# Designing a minibinder against an abasic site processing protein

A tryptophan on a surface loop is the landmark of this site on the abasic site processing protein from Candidatus Pelagibacterales. The rest of the site mixes greasy side chains with lysines, arginines and the protein's N-terminus. Nothing here is measured at the bench: the structures and all effects on binding are computed.

The target sequence, which may be one domain of the protein: MCGRYVIRKPVTSTNKIVHKNEGVDDSENFNAYPTSLLPIIKADENEIILTNFIWGLVPSWSKKMSDFKPLNNARLETVTEKITFKNLLNKNRCVIPASGYYEWKKDENNKKTPQFIYKKDNTNLYFAGLYQKNENLEFTIITREASSELKNIHSRMPVVLEEKDILKYLNTKTDFLTMINNIEPPNLGFHPVSKDVNNPDNNRENLIDQI

The starting design, a 74-residue minibinder: SKLEEKFAKLSIEQLEEEGRAYLRQIKKLNKKIEELENSSEWDQDAIDKTFDKLADAYDGYLILLQALEKKKNQ

Backbone model:
């Protein structure tokens, strides 16, 4: 499950894709976590918009949002069947720009060490996501079974789009499963990082440094 | 779905009891997530598994609410 990621200069790094910016600045976040207000890319008619949504999708049937933990991920393997998510697939697709993300790997002593995962060419990761507009503006990240390269780190990974596929994914006339099944696997690298990332209040650039 | 078929066979009273059971499970899972997120040792696998159970419980409760609405409209 993707539970933490890194955002670096989201306005500058997405300017080739985005037509309109609704209140996002180039602030960096080296430890983005669920419940945070974070940049996403969505389509509105003929415009591609960069805007801020809360990470964590609360079920639309809930009358008391504070009673129910938000869902920060949606599993690709069941997203078309889950009533919570399936109605969003044809209306409310978004893309989450990231510089990389964290996962926790068991070492030989059964200790869990955080790993920073990134594109080997140092370009943005673009996570496939879903959003909704209820009392809050909310998004969730679509995850899948990890690739063979990443299975040794964690069993799950985000669905990662290439930049060339973003507009096609955001077009809700594109069939969701056909789109996802035709994306190229991302070329990812990883390295261990300090356990300082475990505390979500830490937001320092050195969190991504290899140890 | 199998859950929809199960609920279609239940009475209104049985559906209401199932609903209370779902809400108790959801509350327990929410509390477990809070405990895991506040732990001094970050355990991403336990968090993931608990959120998976929560997502399933949310979906089951929604299916139950739909079944209850159908029976009340008969």
């Amino acid at each position: 499950m993707c539970g933490r990621y890194v955002i670096r200069k989201p306005v500058t790094s997405t300017n080739k894709i985005v037509h309109k910016n609704e209140g996002v600045d180039d602030s960096e976040n080296f430890n983005a976590y669920p419940t945070s207000l974070l940049p996403i890319i969505k389509a509105d008619e003929n415009e591609i918009i960069l805007t801020n949504f809360i990470w964590g999708l609360v079920p639309s049937w809930s009358k008391k949002m504070s009673d129910f933990k938000p869902l920060n991920n949606a599993r690709l393997e069941t997203v078309t069947e889950k009533i919570t998510f399936k109605n969003l697939l044809n209306k409310n697709r978004c893309v989450i720009p990231a510089s990389g993300y964290y996962e926790w790997k068991k070492d030989e002593n059964n200790k869990k060490t955080p790993q920073f995962i990134y594109k080997k060419d140092n370009t943005n990761l673009y996570f496939a996501g879903l959003y909704q507009k209820n009392e809050n503006l909310e998004f969730t990240i679509i995850t899948r079974e990890a690739s063979s390269e990443l299975k040794n780190i964690h069993s799950r990974m985000p669905v990662v789009l290439e930049e060339k596929d973003i507009l096609k994914y955001l077009n809700t006339k594109t069939d969701f499963l056909t789109m996802i099944n035709n994306i190229e696997p991302p070329n990812l690298g990883f390295h261990p990082v300090s356990k300082d990332v475990n505390n979500p209040d830490n937001n320092r650039e050195n969190l991504i440094d290899q140890i | 779905s199998k859950l929809e078929e199960k609920f279609a066979k239940l009475s209104i009273e049985q559906l209401e009891e199932e609903g209370r059971a779902y809400l108790r499970q959801i509350k327990k899972l929410n509390k477990k997530i809070e405990e895991l997120e506040n732990s001094s040792e970050w355990d991403q696998d336990a968090i993931d598994k608990t959120f998976d159970k929560l997502a399933d419980a949310y979906d089951g409760y929604l299916i139950l609410l739909q079944a209850l609405e159908k029976k009340k409209n008969q």

The binder's second helix lies against target Phe68 and Lys69. Its third runs from target Met1 past Leu71 to Ile83 and the tryptophan, Trp61, while the connecting loop meets target Trp104 and Lys112. Each step mutates the best design so far, the template, and is compared with it.

## Step 1: Asp48Gln+Phe51Gln

Asp48Gln+Phe51Gln is a predicted gain. In the third helix, Phe51 packs against target Met1, whereas Gln51 hydrogen-bonds to target Asn72 and the backbone of Pro70 and Asn72. Gln48 keeps the aspartate's packing on Met1 but, in this model, not its hydrogen bonds to Met1 and target His154. An amide plausibly suits the exposed backbone near position 51, though neither mutation is isolated. Both enter the template.

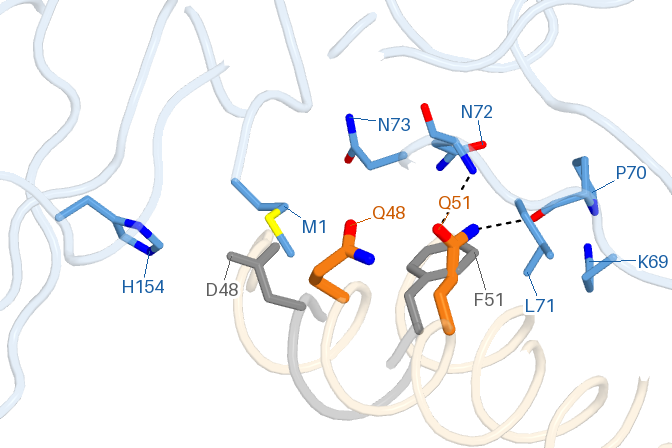
Asp48Gln and Phe51Gln near target Met1, Pro70, Asn72 and His154, with old side chains gray, new ones orange and target residues blue. Only one of the repeated predictions is pictured each time, with dashes for its possible hydrogen bonds; the text follows the consensus of the predictions, so the two can differ.

## Step 2: Asp43His+Asp59Ser

With Asp43His+Asp59Ser, the design ranks worse. His43, in the binder's loop, loses the salt bridge to target Lys112. In the third helix, Asp59 packs against target Lys82 and Ile83 and hydrogen-bonds to Thr84 and the backbone of Ile83 and Thr84; serine retains only the bond to Thr84 itself. Either missing carboxylate could be responsible, and the template stays.

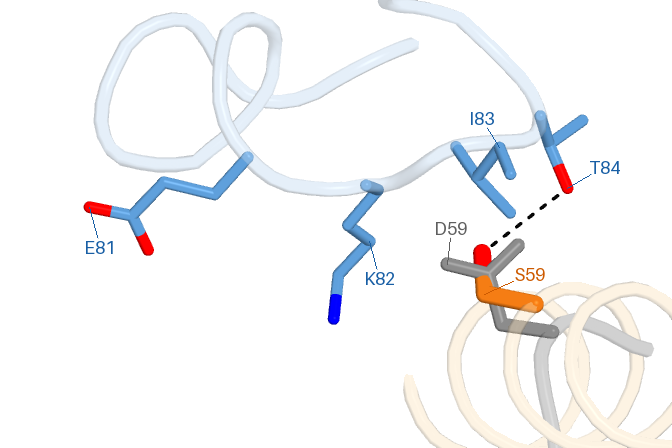
Asp59Ser beside target Lys82, Ile83 and Thr84.

## Step 3: Glu37Asp+Leu65Tyr

Glu37Asp+Leu65Tyr leaves the ranking about level. Asp37, in the second helix, is apparently too short to keep the glutamate's salt bridge with target Lys69. Leu65 only grazes target Trp61, and tyrosine finds no steady partner. That bridge seems dispensable here, but neither mutation is kept.

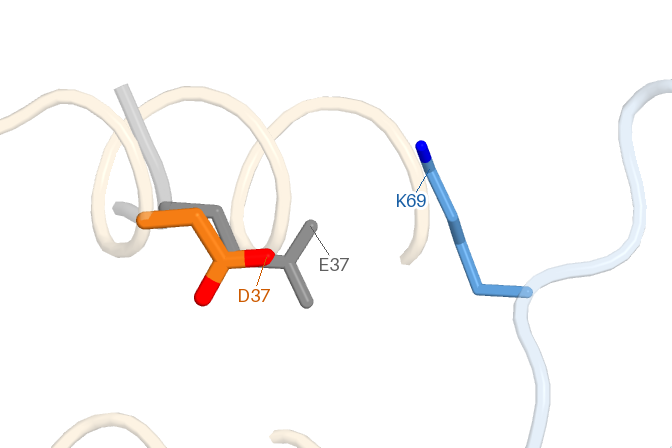
Glu37Asp and target Lys69.

## Step 4: Trp42Tyr+Gln51Phe

The Trp42Tyr+Gln51Phe variant is expected to be a weaker binder. Loop residue Trp42 packs against target Arg4, Trp104 and Asn198, and the smaller tyrosine loses Arg4. Phe51 cannot make the glutamine's hydrogen bonds and merely brushes target Lys69 through Asn72. Both changes may contribute, and both are dropped.

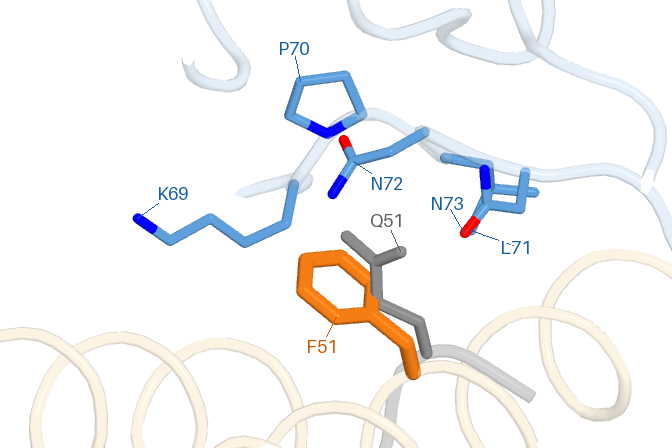
Gln51Phe alongside target Lys69, Pro70, Leu71 and Asn72.

## Step 5: Glu34Tyr

Glu34Tyr makes no appreciable predicted difference. In this template, second-helix Glu34 hardly reaches target Lys69, and the ring does no more. The position appears peripheral, and glutamate remains.

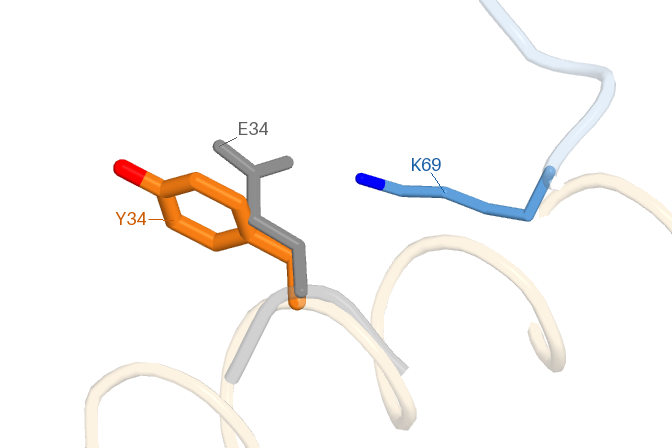
Glu34Tyr next to target Lys69.

## Step 6: Gln51Met+Tyr58Ala

By the score, Gln51Met+Tyr58Ala is on a par with the template. Met51 trades hydrogen bonds for packing against target Lys69 and Leu71. Tyr58, midway along the third helix, touches target Pro59, Trp61, Phe68 and Leu71 and hydrogen-bonds to the Lys69 backbone; alanine keeps only Trp61 and Phe68.

Binder Ile26 picks up target Trp61 and Met65, and binder Leu54 picks up Phe68, so repacking may compensate for the missing ring. The pair is not carried forward.

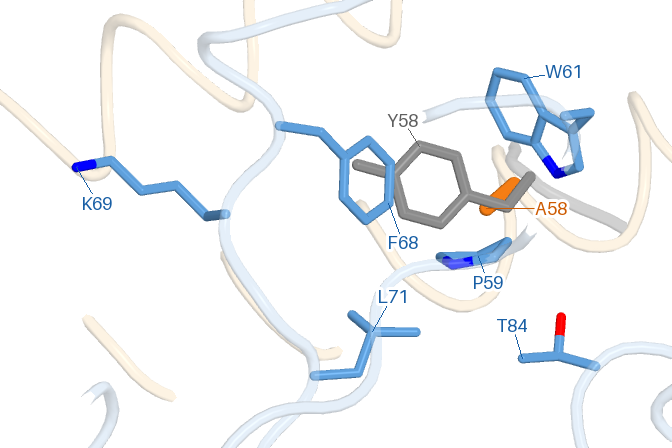
Tyr58Ala among target Pro59, Trp61, Phe68, Lys69 and Leu71.

## Step 7: Asn30Ser+Asp59Glu

The design carrying Asn30Ser+Asp59Glu is predicted to bind more tightly. In the second helix, Ser30 gives up the asparagine's hydrogen bond to the target Asp67 backbone, keeps the Lys69 contacts and adds packing on Phe68. Glu59 reproduces the aspartate's contacts with target Lys82, Ile83 and Thr84.

Elsewhere, binder Leu23 gains target Trp61 and Phe68, and Gln44 bonds to the Met1 backbone, while Gln51 loosens its hold on Asn72. The helices may simply seat better, with the credit undivided between the mutations. Both join the template.

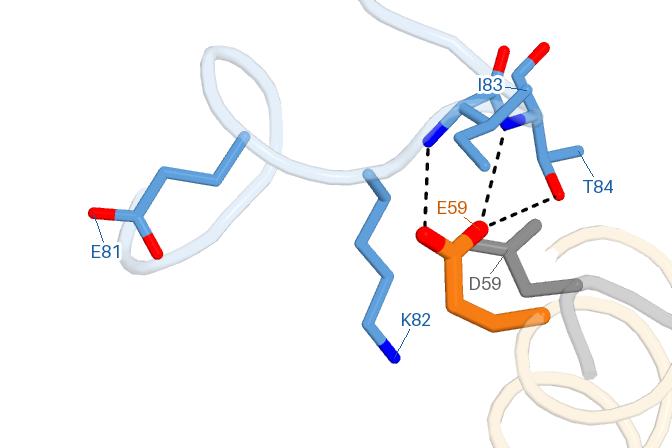
Asp59Glu with target Lys82, Ile83 and Thr84.

## Step 8: Asp45Gln+Tyr61Phe

Asp45Gln+Tyr61Phe ranks much like the template. Early in the third helix, Asp45 forms a salt bridge with target Lys112 and a hydrogen bond with His154; glutamine bonds to target Lys106 instead. Binder Phe61 packs against target Trp61 as the tyrosine does, suggesting that the hydroxyl adds little. Neither is retained.

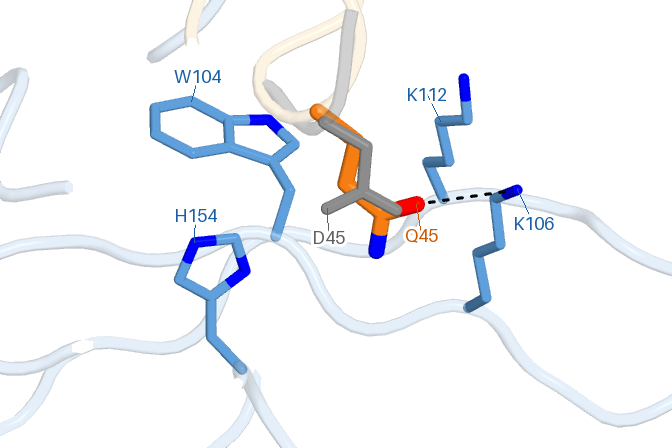
Asp45Gln near target Lys106, Lys112 and His154.

## Step 9: Glu41Ser+Ala55Ile

A large predicted loss follows Glu41Ser+Ala55Ile. Loop position 41 has no steady target contact in either form. Ala55, in the third helix, rests on target Leu71, and isoleucine also reaches Phe85, but binder Leu23, Glu34 and Gln48 lose contacts with target Trp61, Lys69 and Met1 respectively. The branched side chain may wedge the surfaces apart, although it is not tested alone. The template is unchanged.

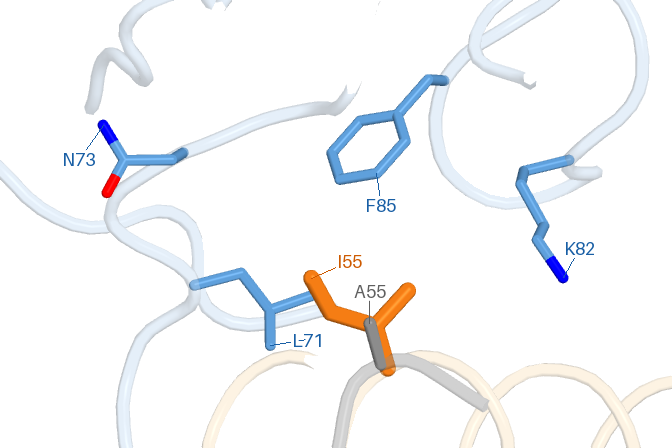
Ala55Ile facing target Leu71 and Phe85.

## Step 10: Lys27Arg

For Lys27Arg, predicted binding holds roughly steady. This second-helix lysine forms a salt bridge with target Asp67. Arginine preserves it and adds packing against Asp67 and Phe68, to no evident benefit. Either cation seems adequate, and lysine stays.

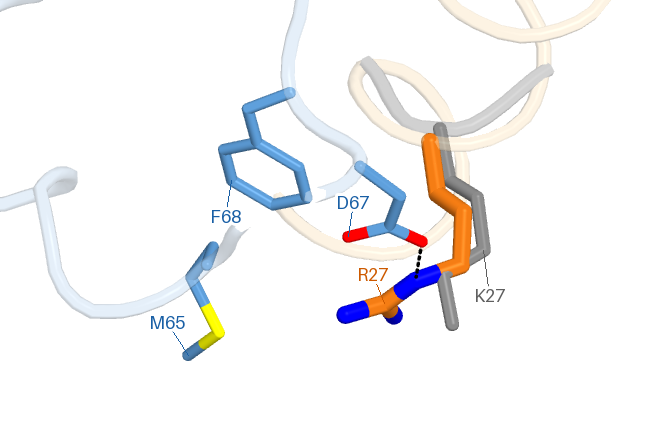
Lys27Arg beside target Asp67 and Phe68.

## Step 11: Leu62Gly

Leu62Gly is superior by the score. The third-helix leucine packs against target Trp61, Ile83 and Thr84, while glycine scarcely meets Trp61 and Ile83. Its neighbours gain, however: binder Tyr58 adds a backbone hydrogen bond to Trp61 and packing on target Ser62, and binder Ile63 settles against Ile83.

Some contacts go, including the salt bridge from binder Asp56 to target Lys82. Glycine usually costs helix stability, so the likely inference is that leucine holds the helix slightly off the target. Gly62 enters the template.

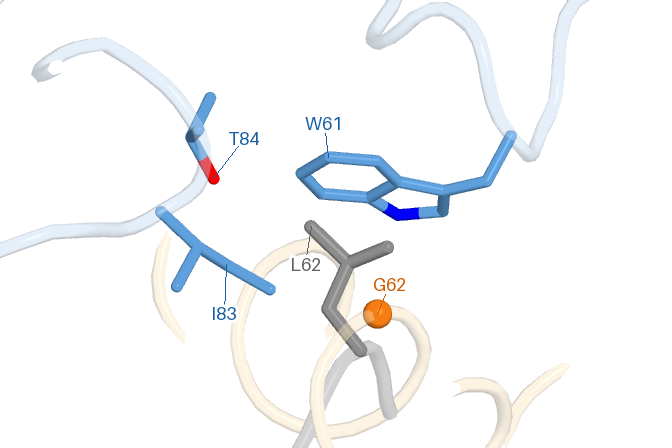
Leu62Gly between target Trp61, Ile83 and Thr84.

## Step 12: Glu34Ser+Glu59Arg

Glu34Ser+Glu59Arg is expected to make a far weaker binder. Glu34 by now packs and forms a salt bridge with target Lys69, which serine hardly touches. Arg59 keeps only packing on target Lys82, losing the hydrogen bonds to Ile83 and Thr84, and binder Ala55, Tyr58 and Ile63 shed contacts too.

Backbone amides and a nearby lysine should prefer a carboxylate to a cation, making position 59 the likelier cause, though not a proven one. Both mutations are discarded.

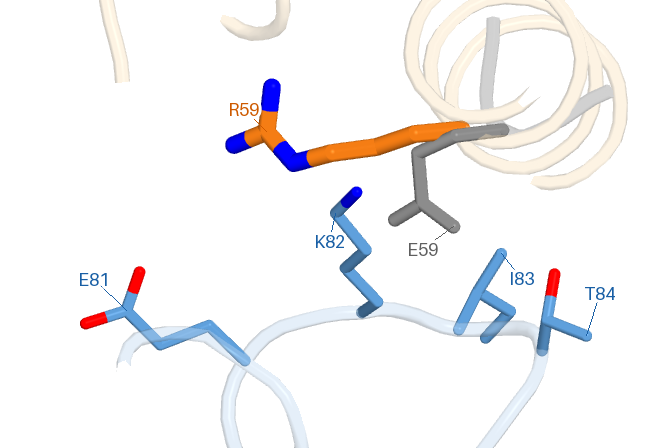
Glu59Arg against target Lys82, Ile83 and Thr84.

## Step 13: Glu34Pro+Glu59Ile

With Glu34Pro+Glu59Ile, the design is far inferior by the score. The binder cannot be placed reliably, so there are no new contacts to read. Proline could disrupt the second helix and cannot bridge to target Lys69, while isoleucine cannot accept hydrogen bonds from target Ile83 and Thr84. The template keeps both glutamates.

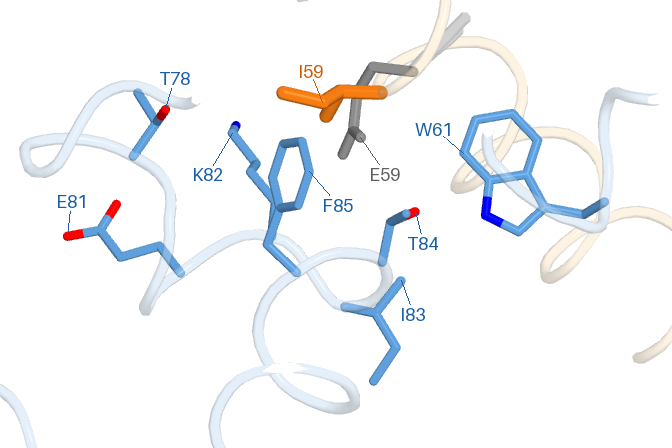
Glu59Ile with target Trp61, Lys82, Ile83 and Thr84.

## Step 14: Ile63Arg+Gln66Leu

Ile63Arg+Gln66Leu brings no clear predicted change. Late in the third helix, Arg63 preserves the isoleucine's packing on target Ile83 and adds a hydrogen bond to the Glu81 backbone, and binder Asp56 regains its bridge to Lys82. Position 66 only skims Ile83 either way. This edge looks permissive, and the template stands.

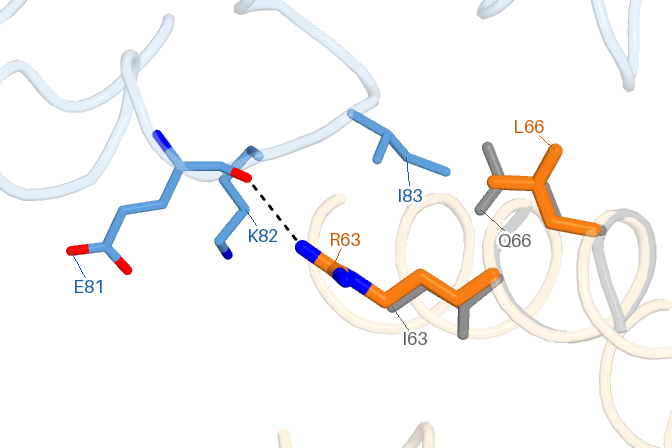
Ile63Arg and Gln66Leu near target Glu81, Lys82 and Ile83.

## Step 15: Gln48Asn

Gln48Asn ranks about the same. In the current template, Gln48 packs on target Met1 and hydrogen-bonds to its backbone and to His154. The shorter amide keeps just the packing, so those bonds appear to count for little. Glutamine remains.

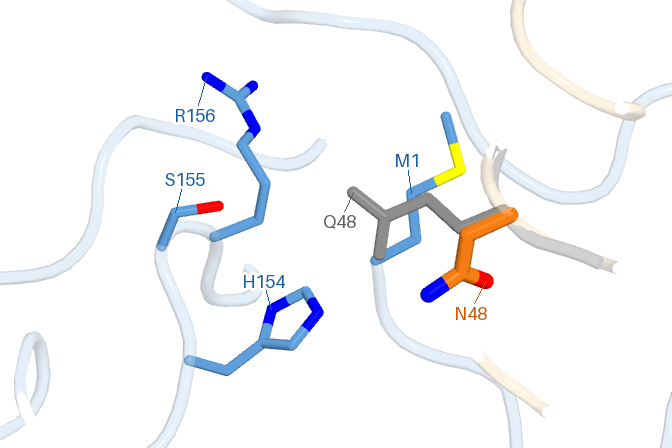
Gln48Asn next to target Met1 and His154.

## Step 16: Ser30Val+Gln48Met

Ser30Val+Gln48Met is predicted to bind more weakly. Val30 packs against target Asp67, Phe68 and Lys69 but lacks the serine's hydrogen bond to the Lys69 backbone, and binder Leu23 and Ile26 lose Phe68. Met48 keeps only packing on target Met1. Since Asn48 tolerates the same loss, suspicion falls on valine, without proof. Neither is kept.

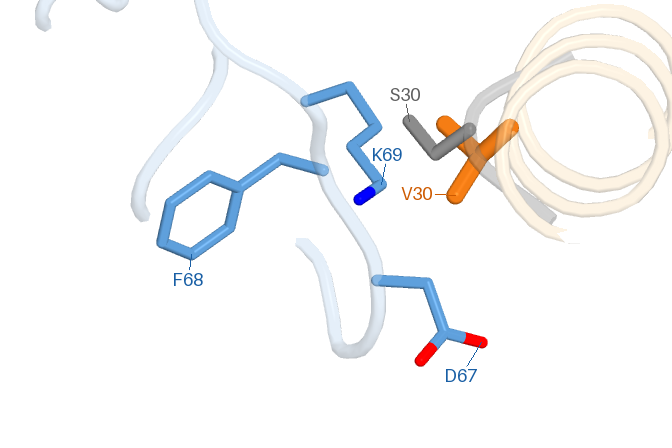
Ser30Val alongside target Asp67, Phe68 and Lys69.

## The resulting design

The best design is the template from step 11, carrying Asn30Ser+Asp48Gln+Phe51Gln+Asp59Glu+Leu62Gly. It ranks far better than the start, and its interface is predicted with confidence.

Its sequence: SKLEEKFAKLSIEQLEEEGRAYLRQIKKLSKKIEELENSSEWDQDAIQKTQDKLADAYEGYGILLQALEKKKNQ

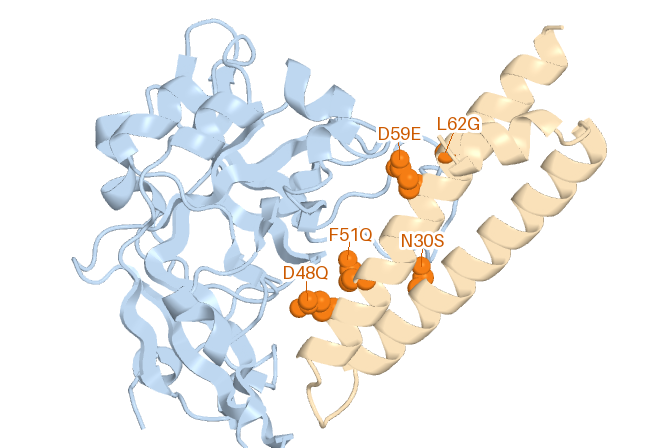
The whole final complex, with the target pale blue, the binder pale orange and side chains that differ from the start as orange spheres.

## What this target wants

The predictions favor a close fit along the binder's third helix, with glycine over leucine at 62, opposite target Trp61 and Ile83, and alanine at 55, against Leu71. They favor a carboxylate at 59 for the target's Ile83 and Thr84 backbone, serine at 30 for the Lys69 backbone, and glutamine at 51 for Pro70 and Asn72. Of these, only position 62 is tested by a single mutation.

Binder Leu23, Ile26, Leu54 and Tyr58 supply packing around target Phe68 and Leu71, although Tyr58 can be removed in the company of Met51. Binder Trp42 covers target Arg4 and Trp104, while Asp43 and Asp52 pair with Lys112 and Arg75. Binder positions 27, 37, 45, 48, 61, 63, 65 and 66 accept some variation without predicted gain.

The predictions argue against bulk at 55 or 62, serine, arginine or isoleucine at 59, valine at 30 and proline within the second helix. Extra contacts alone do not earn a better rank; on this surface, the models seem to prefer side chains that let the helices sit close and meet the target's exposed backbone.